Mutating an antibody Fv against a GIY-YIG domain-containing protein

The target, from a GIY-YIG domain-containing protein: MFYVYVLKCRDDSLYTGYTNDIKKRLKMHNDGKASKYTRSRRPVKLIAQWPFKNKSEAMKHEIKFKALPRKEKIKSIERCF

The starting antibody variable domains: VH: QVQLVQSGAEVKKPGASVKVSCKGSGYTFTELASHWVRQAPGQRLEWIGEIFLEDGDAYYNQKFKGRVTLTVDISASTAYMELSSLRSEDTAVYYCARLYLGYSITDYRWVWGQGTLVTVSS VL: DVVMTQSPLSLPVTPGEPASISCRSSQSLVLNDGYNYLNWYLQKPGQSPQLLIYGASNRASGVPDRFSGSGSGTDFTLKISRVEAEDVGVYYCMQTLQDPPTFGQGTKVEIK

The two are predicted to dock like this:
């Protein structure tokens, strides 16, 4: 099981990634061990995730989501709930 | 914690307009939209539209095209819904709602205002 | 608009017995990402709606595990394995894939 996930950074910027282990990856981000982008913007908070059966589908969704304008990212997150 | 407080009940005649306010406090992520939903007696919940407080961008259910206007006073953290050309079928409780981003995704919930009864009668 | 159809609209139950609510959409609620944009809400008497299930099957925090959601595409089910008195109220399904978001008619659950 793979996930596309979105983090809200301390400066309210959004980071999108994918992983097979959300809890582990979130810990790595907040430990400063995952990404240069999030390391300088800690703490980060998980605000959305989408499950996928395989890595290829998760990567497609991540690319599509990253390309959205910020307003559309926010709307997409809200639509999950 | 997020709290949404709406203006009081209103009684209107057909053809009039009504403006409902929704004052928010306690936001932890200000870019989330304020949504408007209504429920007429014995009817299903119905989404009216959404407005983003940061820039005033509004998006509408086409069912209300030309009759509803959403606005915002950013400095007062208040969203407004104005519905014009009122008809008896517009009698409903009108709610504002906003997503609360809790500690974990499973803690996310919609926080609703207390509702505003609008009665349209001749 | 996507039409959401709930069944039954009224559901009198005996405490301790199971309950099941059906929700059908006029269009598939699954995008290419495999996510079902279908949520379940409970509106208890005198309260605003509260989220029970998101994404067809994920329980919100604080929701007892006697509530479960299932289904995909156009057919969805909410189950309560053993109904309790606190479970009374109106249950709504809601789709959020297509604008405008739309709700089912509601299913009133009450103790008989």
């Amino acid at each position: 099981m793979f996930y596309v996930y979105v983090l809200k950074c301390r400066d309210d910027s959004l980071y999108t990634g994918y992983t097979n282990d959300i809890k582990k990856r979130l810990k790595m981000h907040n430990d400063g061990k995952a990404s240069k982008y999030t390391r300088s913007r800690r703490p980060v908070k998980l605000i959305a995730q989408w499950p996928f059966k395989n890595k290829s589908e998760a990567m497609k969704h991540e690319i599509k989501f990253k390309a959205l304008p910020r307003k559309e990212k926010i709307k997409s997150i809200e639509r999950c709930f | 914690q997020v709290q949404l407080v709406q203006s009081g009940a209103e009684v209107k005649k057909p053809g009039a307009s009504v403006k409902v306010s929704c004052k928010g406090s306690g936001y932890t992520f200000t870019e989330l939209a304020s949504h408007w939903v209504r429920q007429a007696p014995g009817q299903r919940l119905e989404w009216i539209g959404e407005i983003f407080l940061e820039d005033g961008d509004a998006y509408y259910n086409q069912k209300f095209k030309g009759r509803v206007t959403l606005t915002v006073d950013i400095s007062a953290s208040t969203a407004y819904m104005e519905l014009s050309s009122l008809r008896s079928e517009d009698t409903a409780v009108y709610y504002c709602a906003r997503l609360y981003l809790g500690y974990s995704i499973t803690d996310y919930r919609w926080v609703w205002g207390q509702g505003t009864l609008v009665t349209v009668s001749s | 608009d996507v039409v959401m159809t709930q069944s039954p609209l009224s559901l009198p139950v005996t405490p301790g017995e199971p309950a099941s609510i059906s929700c059908r959409s006029s269009q598939s609620l699954v995008l290419n990402d495999g996510y079902n944009y279908l949520n379940w809400y409970l509106q208890k008497p005198g309260q605003s709606p509260q989220l029970l299930i998101y994404g067809a099957s994920n329980r919100a925090s604080g929701v007892p595990d006697r509530f479960s959601g299932s289904g995909s595409g156009t057919d969805f089910t909410l189950k309560i394995s053993r109904v309790e008195a606190e479970d009374v109220g109106v249950y709504y399904c809601m789709q959020t894939l297509q604008d405008p978001p739309t709700f089912g008619q509601g299913t009133k659950v009450e103790i008989k």

Heavy- and light-chain residues carry the prefixes H: and L:, target residues carry none, and numbering is sequential along each chain. All structures and outcomes came from computation, not from experiment.

The site included a strand running from Lys45 to Phe52, a charged helix bearing Arg70, Lys71, Lys75, Glu78 and Arg79, and the final residue, Phe81. The first two heavy-chain loops met the helix, the third lay against the strand, and both chains surrounded Phe81. Each mutant was made from, and compared with, the best design so far, called the parent sequence.

The first mutation was H:tryptophan 110 to tyrosine, in the third heavy-chain loop. The tryptophan had rested against Glu78 and Phe81 and hydrogen-bonded to the Phe81 backbone. The mutant ranked lower and was dropped. Tyrosine still touched Phe81 but bonded to the Glu78 backbone instead, suggesting that the larger indole better combined packing and hydrogen bonding around Phe81.

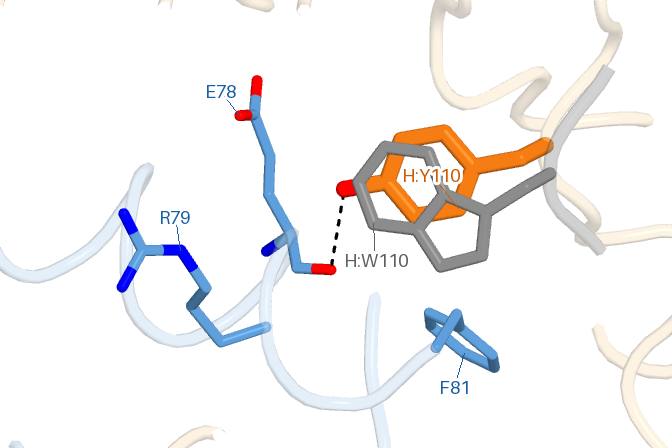
H:tryptophan 110 to tyrosine beside Glu78, Arg79 and Phe81, with the old side chain gray, the new one orange and target residues blue. These views use one predicted model apiece and draw its polar contacts as dashes; the text follows the consensus of the predictions, so the two can differ.

The next mutant combined H:phenylalanine 29 to threonine with L:glycine 34 to phenylalanine, each in its chain's first loop. H:Phe29 had touched Lys8 and Ile74, while L:Gly34 had no stable partner. Predicted affinity was higher, and both mutations were kept. Threonine only grazed Lys8, but L:Phe34 settled against Met1, Pro51, Phe52 and Lys53. Covering this largely nonpolar patch probably helped, although the pairing left each mutation's share uncertain.

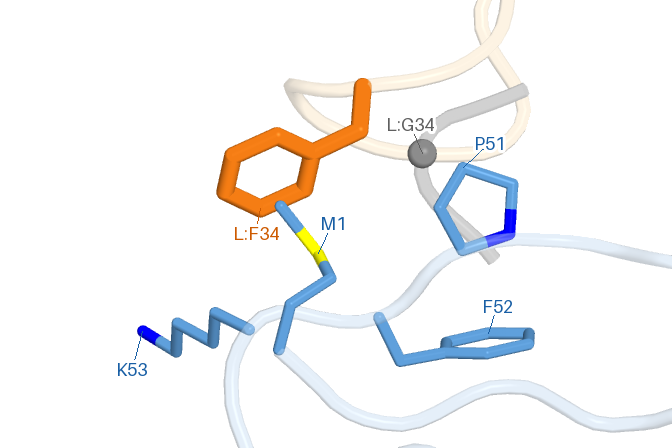
L:glycine 34 to phenylalanine, with Met1, Pro51, Phe52 and Lys53.

In the two third loops, H:leucine 99 to isoleucine accompanied L:threonine 96 to glutamate. Leucine had contacted Glu78 and Phe81, and threonine had touched Arg79 and hydrogen-bonded to its backbone. The pair was predicted to impair binding severely and was discarded. The complex could not be modelled reliably, so no contacts were available to explain the result.

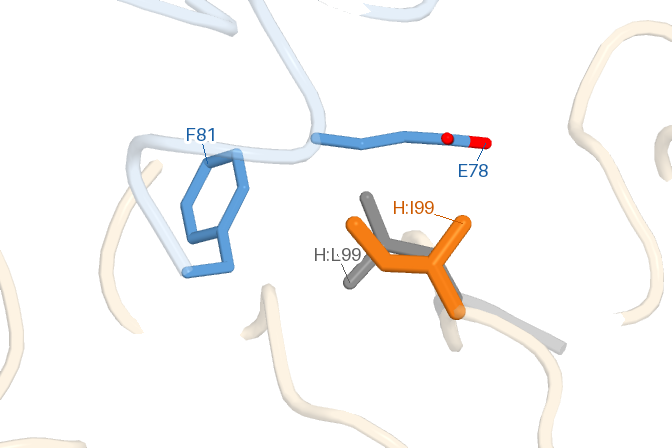
H:leucine 99 to isoleucine, with Glu78 and Phe81.

H:isoleucine 105 to valine came with L:leucine 31 to asparagine. Isoleucine had lain across Leu46, Ile47, Ala48 and Phe81, and leucine against Trp50. This mutant ranked lower, leaving the parent sequence in place. Valine touched Leu46 and Gln49, while asparagine left Trp50 and merely brushed Lys64. Lost nonpolar packing at either position could have been responsible.

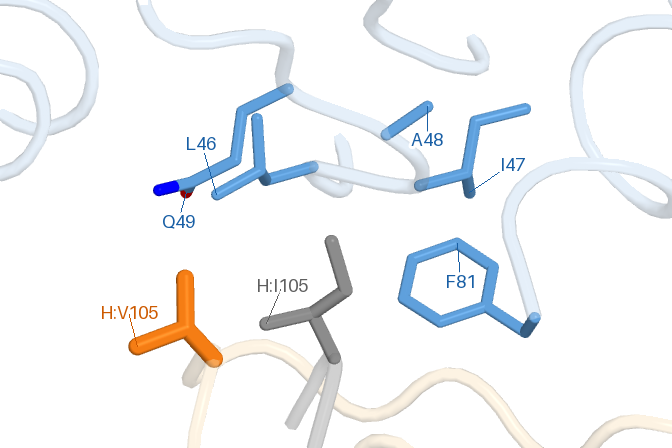
H:isoleucine 105 to valine, with Leu46 through Gln49 and Phe81.

H:glutamate 31 to aspartate shortened a side chain that had formed salt bridges with Lys8 and Arg70 and touched Ile74 and the like-charged Asp12. Predicted affinity was essentially unchanged, and glutamate stayed. Aspartate preserved both bridges and the nearby repulsion while giving up the packing, so charge seemed to matter more than length.

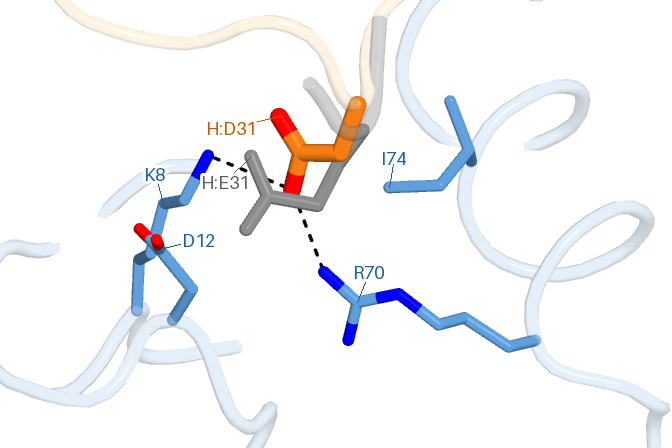
H:glutamate 31 to aspartate, with Lys8, Asp12, Arg70 and Ile74.

Next came H:tyrosine 108 to asparagine, in the third heavy-chain loop. Tyrosine had contacted Lys45, Ile47 and Phe81 and hydrogen-bonded to the Leu46 backbone. The mutation was predicted to improve binding and entered the parent sequence. Asparagine bonded to the Ile47 backbone and still touched Phe81, while H:Leu101 gained contact with Ile47. A compact amide probably suited the strand's backbone better than a bulky ring.

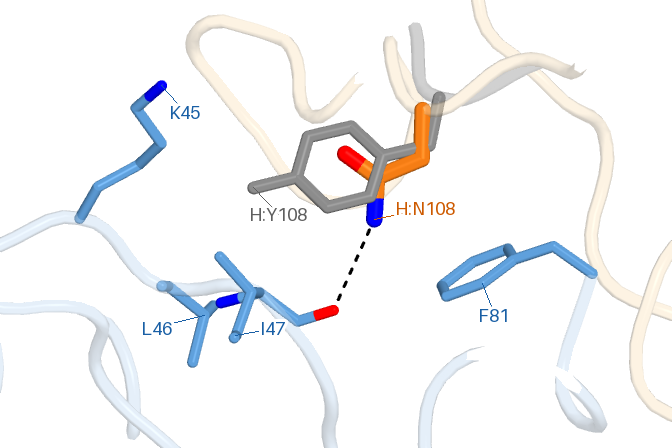
H:tyrosine 108 to asparagine, with Lys45, Leu46, Ile47 and Phe81.

L:threonine 96 to asparagine replaced a residue that had leaned on Arg79 and bonded to its backbone. The mutant ranked about level with the parent sequence and was not adopted. Asparagine also touched Arg79, now hydrogen-bonding through its own backbone, so either small neutral residue apparently served.

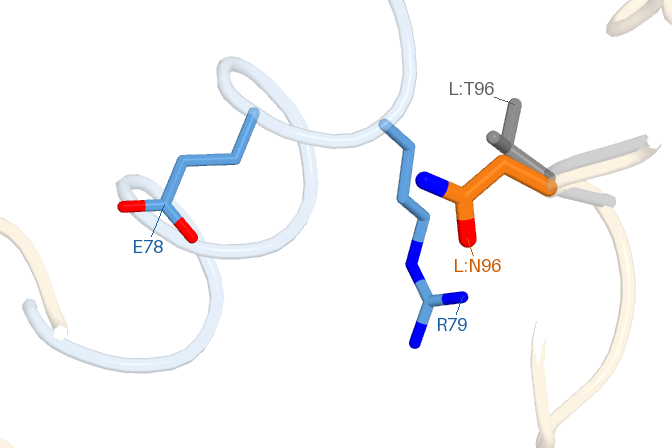
L:threonine 96 to asparagine, with Glu78 and Arg79.

In the first light-chain loop, L:leucine 31 to aspartate was paired with L:asparagine 32 to serine. Leucine had contacted Trp50, Phe52 and His61, while asparagine had touched Phe52 and bonded to the Pro51 backbone. Predicted affinity was lower, and neither was kept. Aspartate found no lasting partner, and serine scarcely reached Phe52. As with the earlier asparagine at L:31, a polar residue seemed a poor match for this aromatic surface, though the lost Pro51 bond may also have mattered.

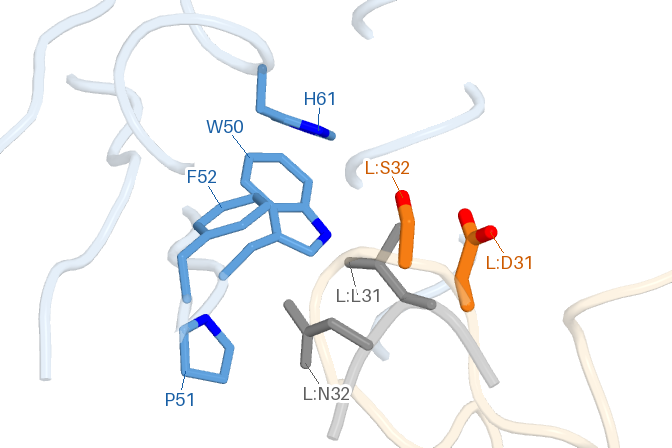
L:leucine 31 to aspartate and L:asparagine 32 to serine, with Trp50, Pro51, Phe52 and His61.

Another mutant joined H:isoleucine 105 to arginine with L:tyrosine 35 to alanine. Isoleucine had covered Leu46 through Gln49 and Phe81, and tyrosine had rested on Trp50 and Pro51. The mutant ranked far lower and was set aside. Arginine retained most of the packing and made a backbone-to-backbone bond with Leu46, but alanine lost touch with the target. Other links disappeared too, including the bond from H:Ala33 to Glu78. Either the missing ring or the long, charged replacement could have unsettled the interface.

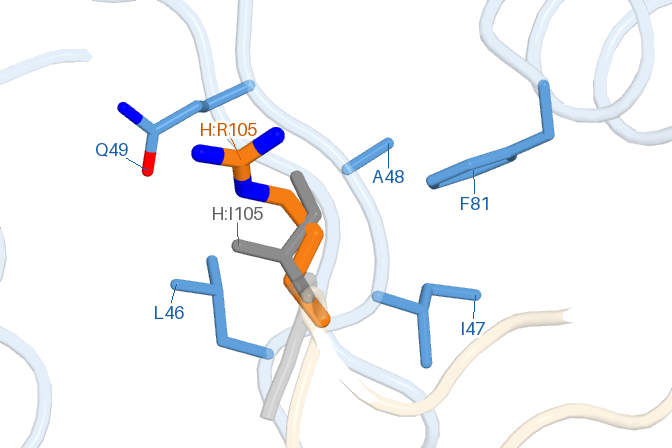
H:isoleucine 105 to arginine, with Leu46 through Gln49 and Phe81.

H:isoleucine 105 to valine was then combined with L:phenylalanine 34 to glycine. The old residues had covered, respectively, the strand and Phe81, and the patch around Met1 and Phe52. Together the mutations were predicted to impair binding, so the parent sequence stood. Valine kept most contacts and added a backbone bond to Leu46, whereas glycine only skimmed Pro51 and L:Leu31 lost Trp50 and His61. This pointed to the absent phenylalanine without isolating its effect.

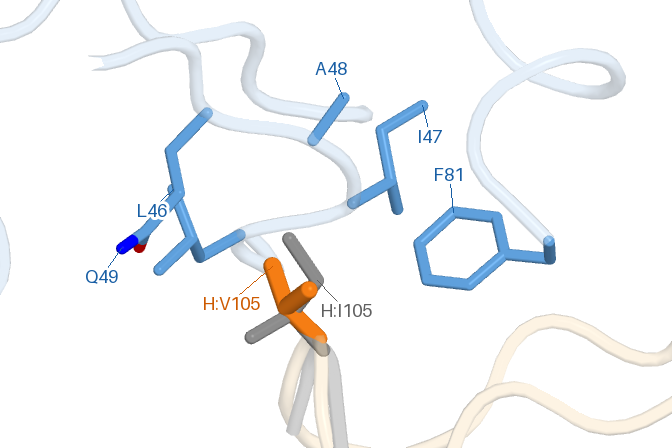
H:isoleucine 105 to valine, beside Leu46 through Gln49 and Phe81.

L:tyrosine 35 to phenylalanine was tried with L:proline 101 to tyrosine. Tyrosine had touched Trp50 and Pro51, while the third-loop proline had no consistent contact. Predicted affinity hardly moved, and both were left out. L:Phe35 held the same partners and added Cys80, and L:Tyr101 reached Arg79. Losses elsewhere, including the bond from L:Tyr37 to Trp50, may have offset the gains. The hydroxyl at L:35 appeared dispensable in this pairing.

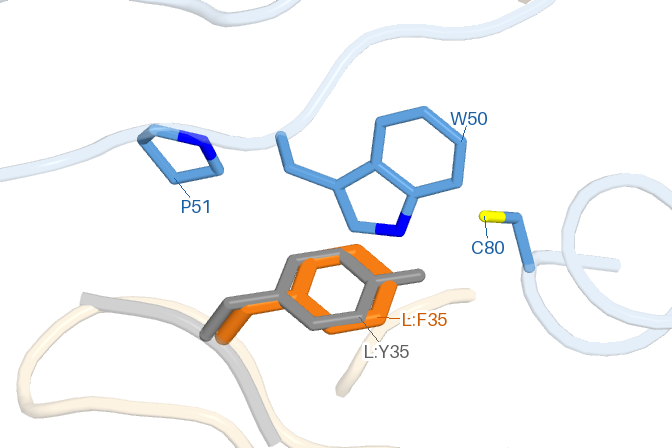
L:tyrosine 35 to phenylalanine, with Trp50, Pro51 and Cys80.

H:aspartate 55 to glutamine, in the second heavy-chain loop, came with H:isoleucine 105 to valine. Aspartate had formed a salt bridge with Lys71, and isoleucine had lain along the strand and Phe81. The mutant ranked higher and became the parent sequence. Glutamine made no persistent contact, while valine kept all of isoleucine's partners and bonded backbone to backbone with Leu46. Elsewhere, H:Glu50 gained a salt bridge to Lys75 and H:Tyr103 reached Leu26 and Asn30, although backbone bonds to Lys45 were lost. Since valine had also appeared in lower-ranking mutants, the benefit may have come from glutamine or from the pair letting the loops resettle.

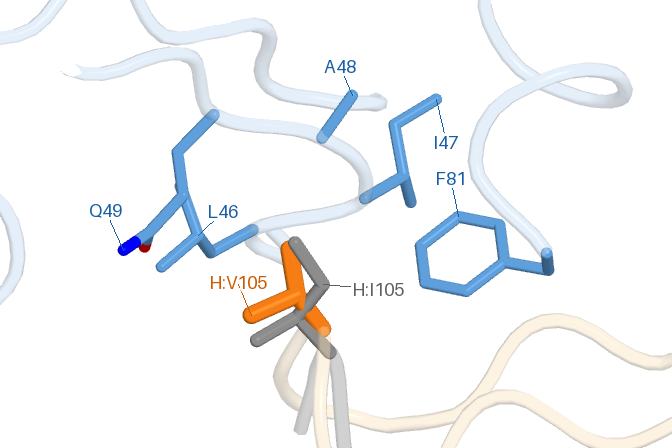
H:isoleucine 105 to valine, shown with Leu46 through Gln49 and Phe81.

The following mutant carried H:tyrosine 59 to tryptophan and H:asparagine 108 to phenylalanine. Tyrosine had touched and hydrogen-bonded to Lys71, and asparagine had bonded to the Ile47 backbone and contacted Phe81. Predicted affinity was much lower, and the pair was rejected. Tryptophan made only glancing contact with the helix, and phenylalanine lay against Ile47 and Phe81 without the hydrogen bond. Losing either polar interaction plausibly contributed.

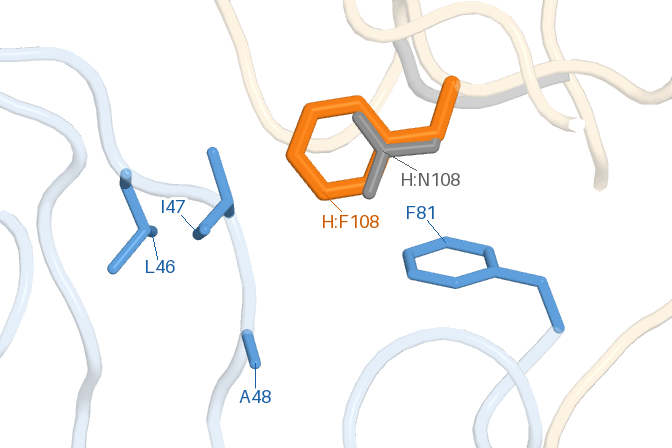
H:asparagine 108 to phenylalanine, with Leu46, Ile47, Ala48 and Phe81.

H:asparagine 108 to serine and L:asparagine 32 to methionine replaced amides that had bonded to the backbones of Ile47 and Pro51, respectively. They were predicted to impair binding greatly and were not retained. Serine touched only Phe81, and methionine moved to His61 and Lys64. Both bonds vanished, probably because serine was too short and methionine's side chain lacked a donor.

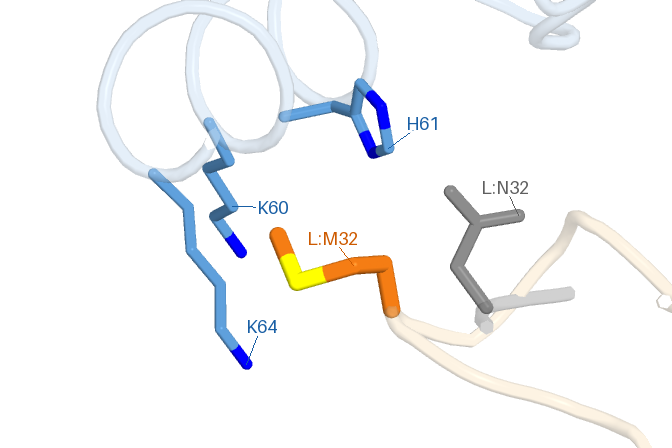
L:asparagine 32 to methionine, with Lys60, His61 and Lys64.

H:leucine 99 to phenylalanine was coupled with H:valine 105 to phenylalanine. Leucine had touched Glu78 and Phe81, and valine the strand and Phe81. This mutant ranked far lower, and the parent sequence remained. The rings kept most of those contacts, but the bonds from H:Thr29 to Lys8 and from H:Ala33 to Glu78 were lost. Extra bulk at either position may have displaced the neighboring loop.

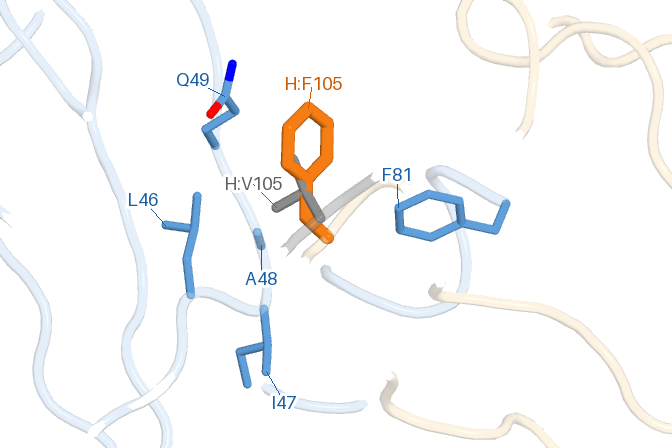
H:valine 105 to phenylalanine, with Leu46 through Gln49 and Phe81.

The best design overall was this sequence: VH: QVQLVQSGAEVKKPGASVKVSCKGSGYTTTELASHWVRQAPGQRLEWIGEIFLEQGDAYYNQKFKGRVTLTVDISASTAYMELSSLRSEDTAVYYCARLYLGYSVTDNRWVWGQGTLVTVSS VL: DVVMTQSPLSLPVTPGEPASISCRSSQSLVLNDFYNYLNWYLQKPGQSPQLLIYGASNRASGVPDRFSGSGSGTDFTLKISRVEAEDVGVYYCMQTLQDPPTFGQGTKVEIK

It carried H:Thr29, H:Gln55, H:Val105, H:Asn108 and L:Phe34, and its predicted affinity was far higher than that of the starting antibody.

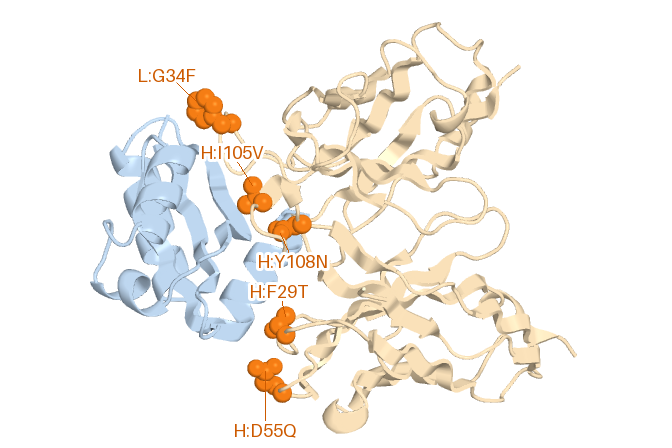
The final complex, with the target pale blue, the binder pale orange and side chains differing from the start as orange spheres.

Against this target, the predictions favored a close fit around Phe81 and the strand, with tryptophan at H:110, leucine at H:99, a branched nonpolar residue at H:105, and asparagine at H:108 to bond with the backbone. Across Trp50 to Lys53 and Met1, they favored leucine at L:31, asparagine at L:32, and aromatic rings at L:34 and L:35. The helix's basic residues were met by acids at H:31, H:50, H:57 and L:99, by H:Tyr59, and by a small neutral residue at L:96, while the acid at H:55 was expendable. The preferences at H:108 and H:110 were the clearest, because single mutations established them.

On the less certain evidence of paired mutations, the predictions favored avoiding phenylalanine or arginine at H:105, replacements for H:Leu99, tryptophan at H:59, glutamate at L:96, polar residues at L:31, and removal of the light-chain rings or the backbone-binding asparagines.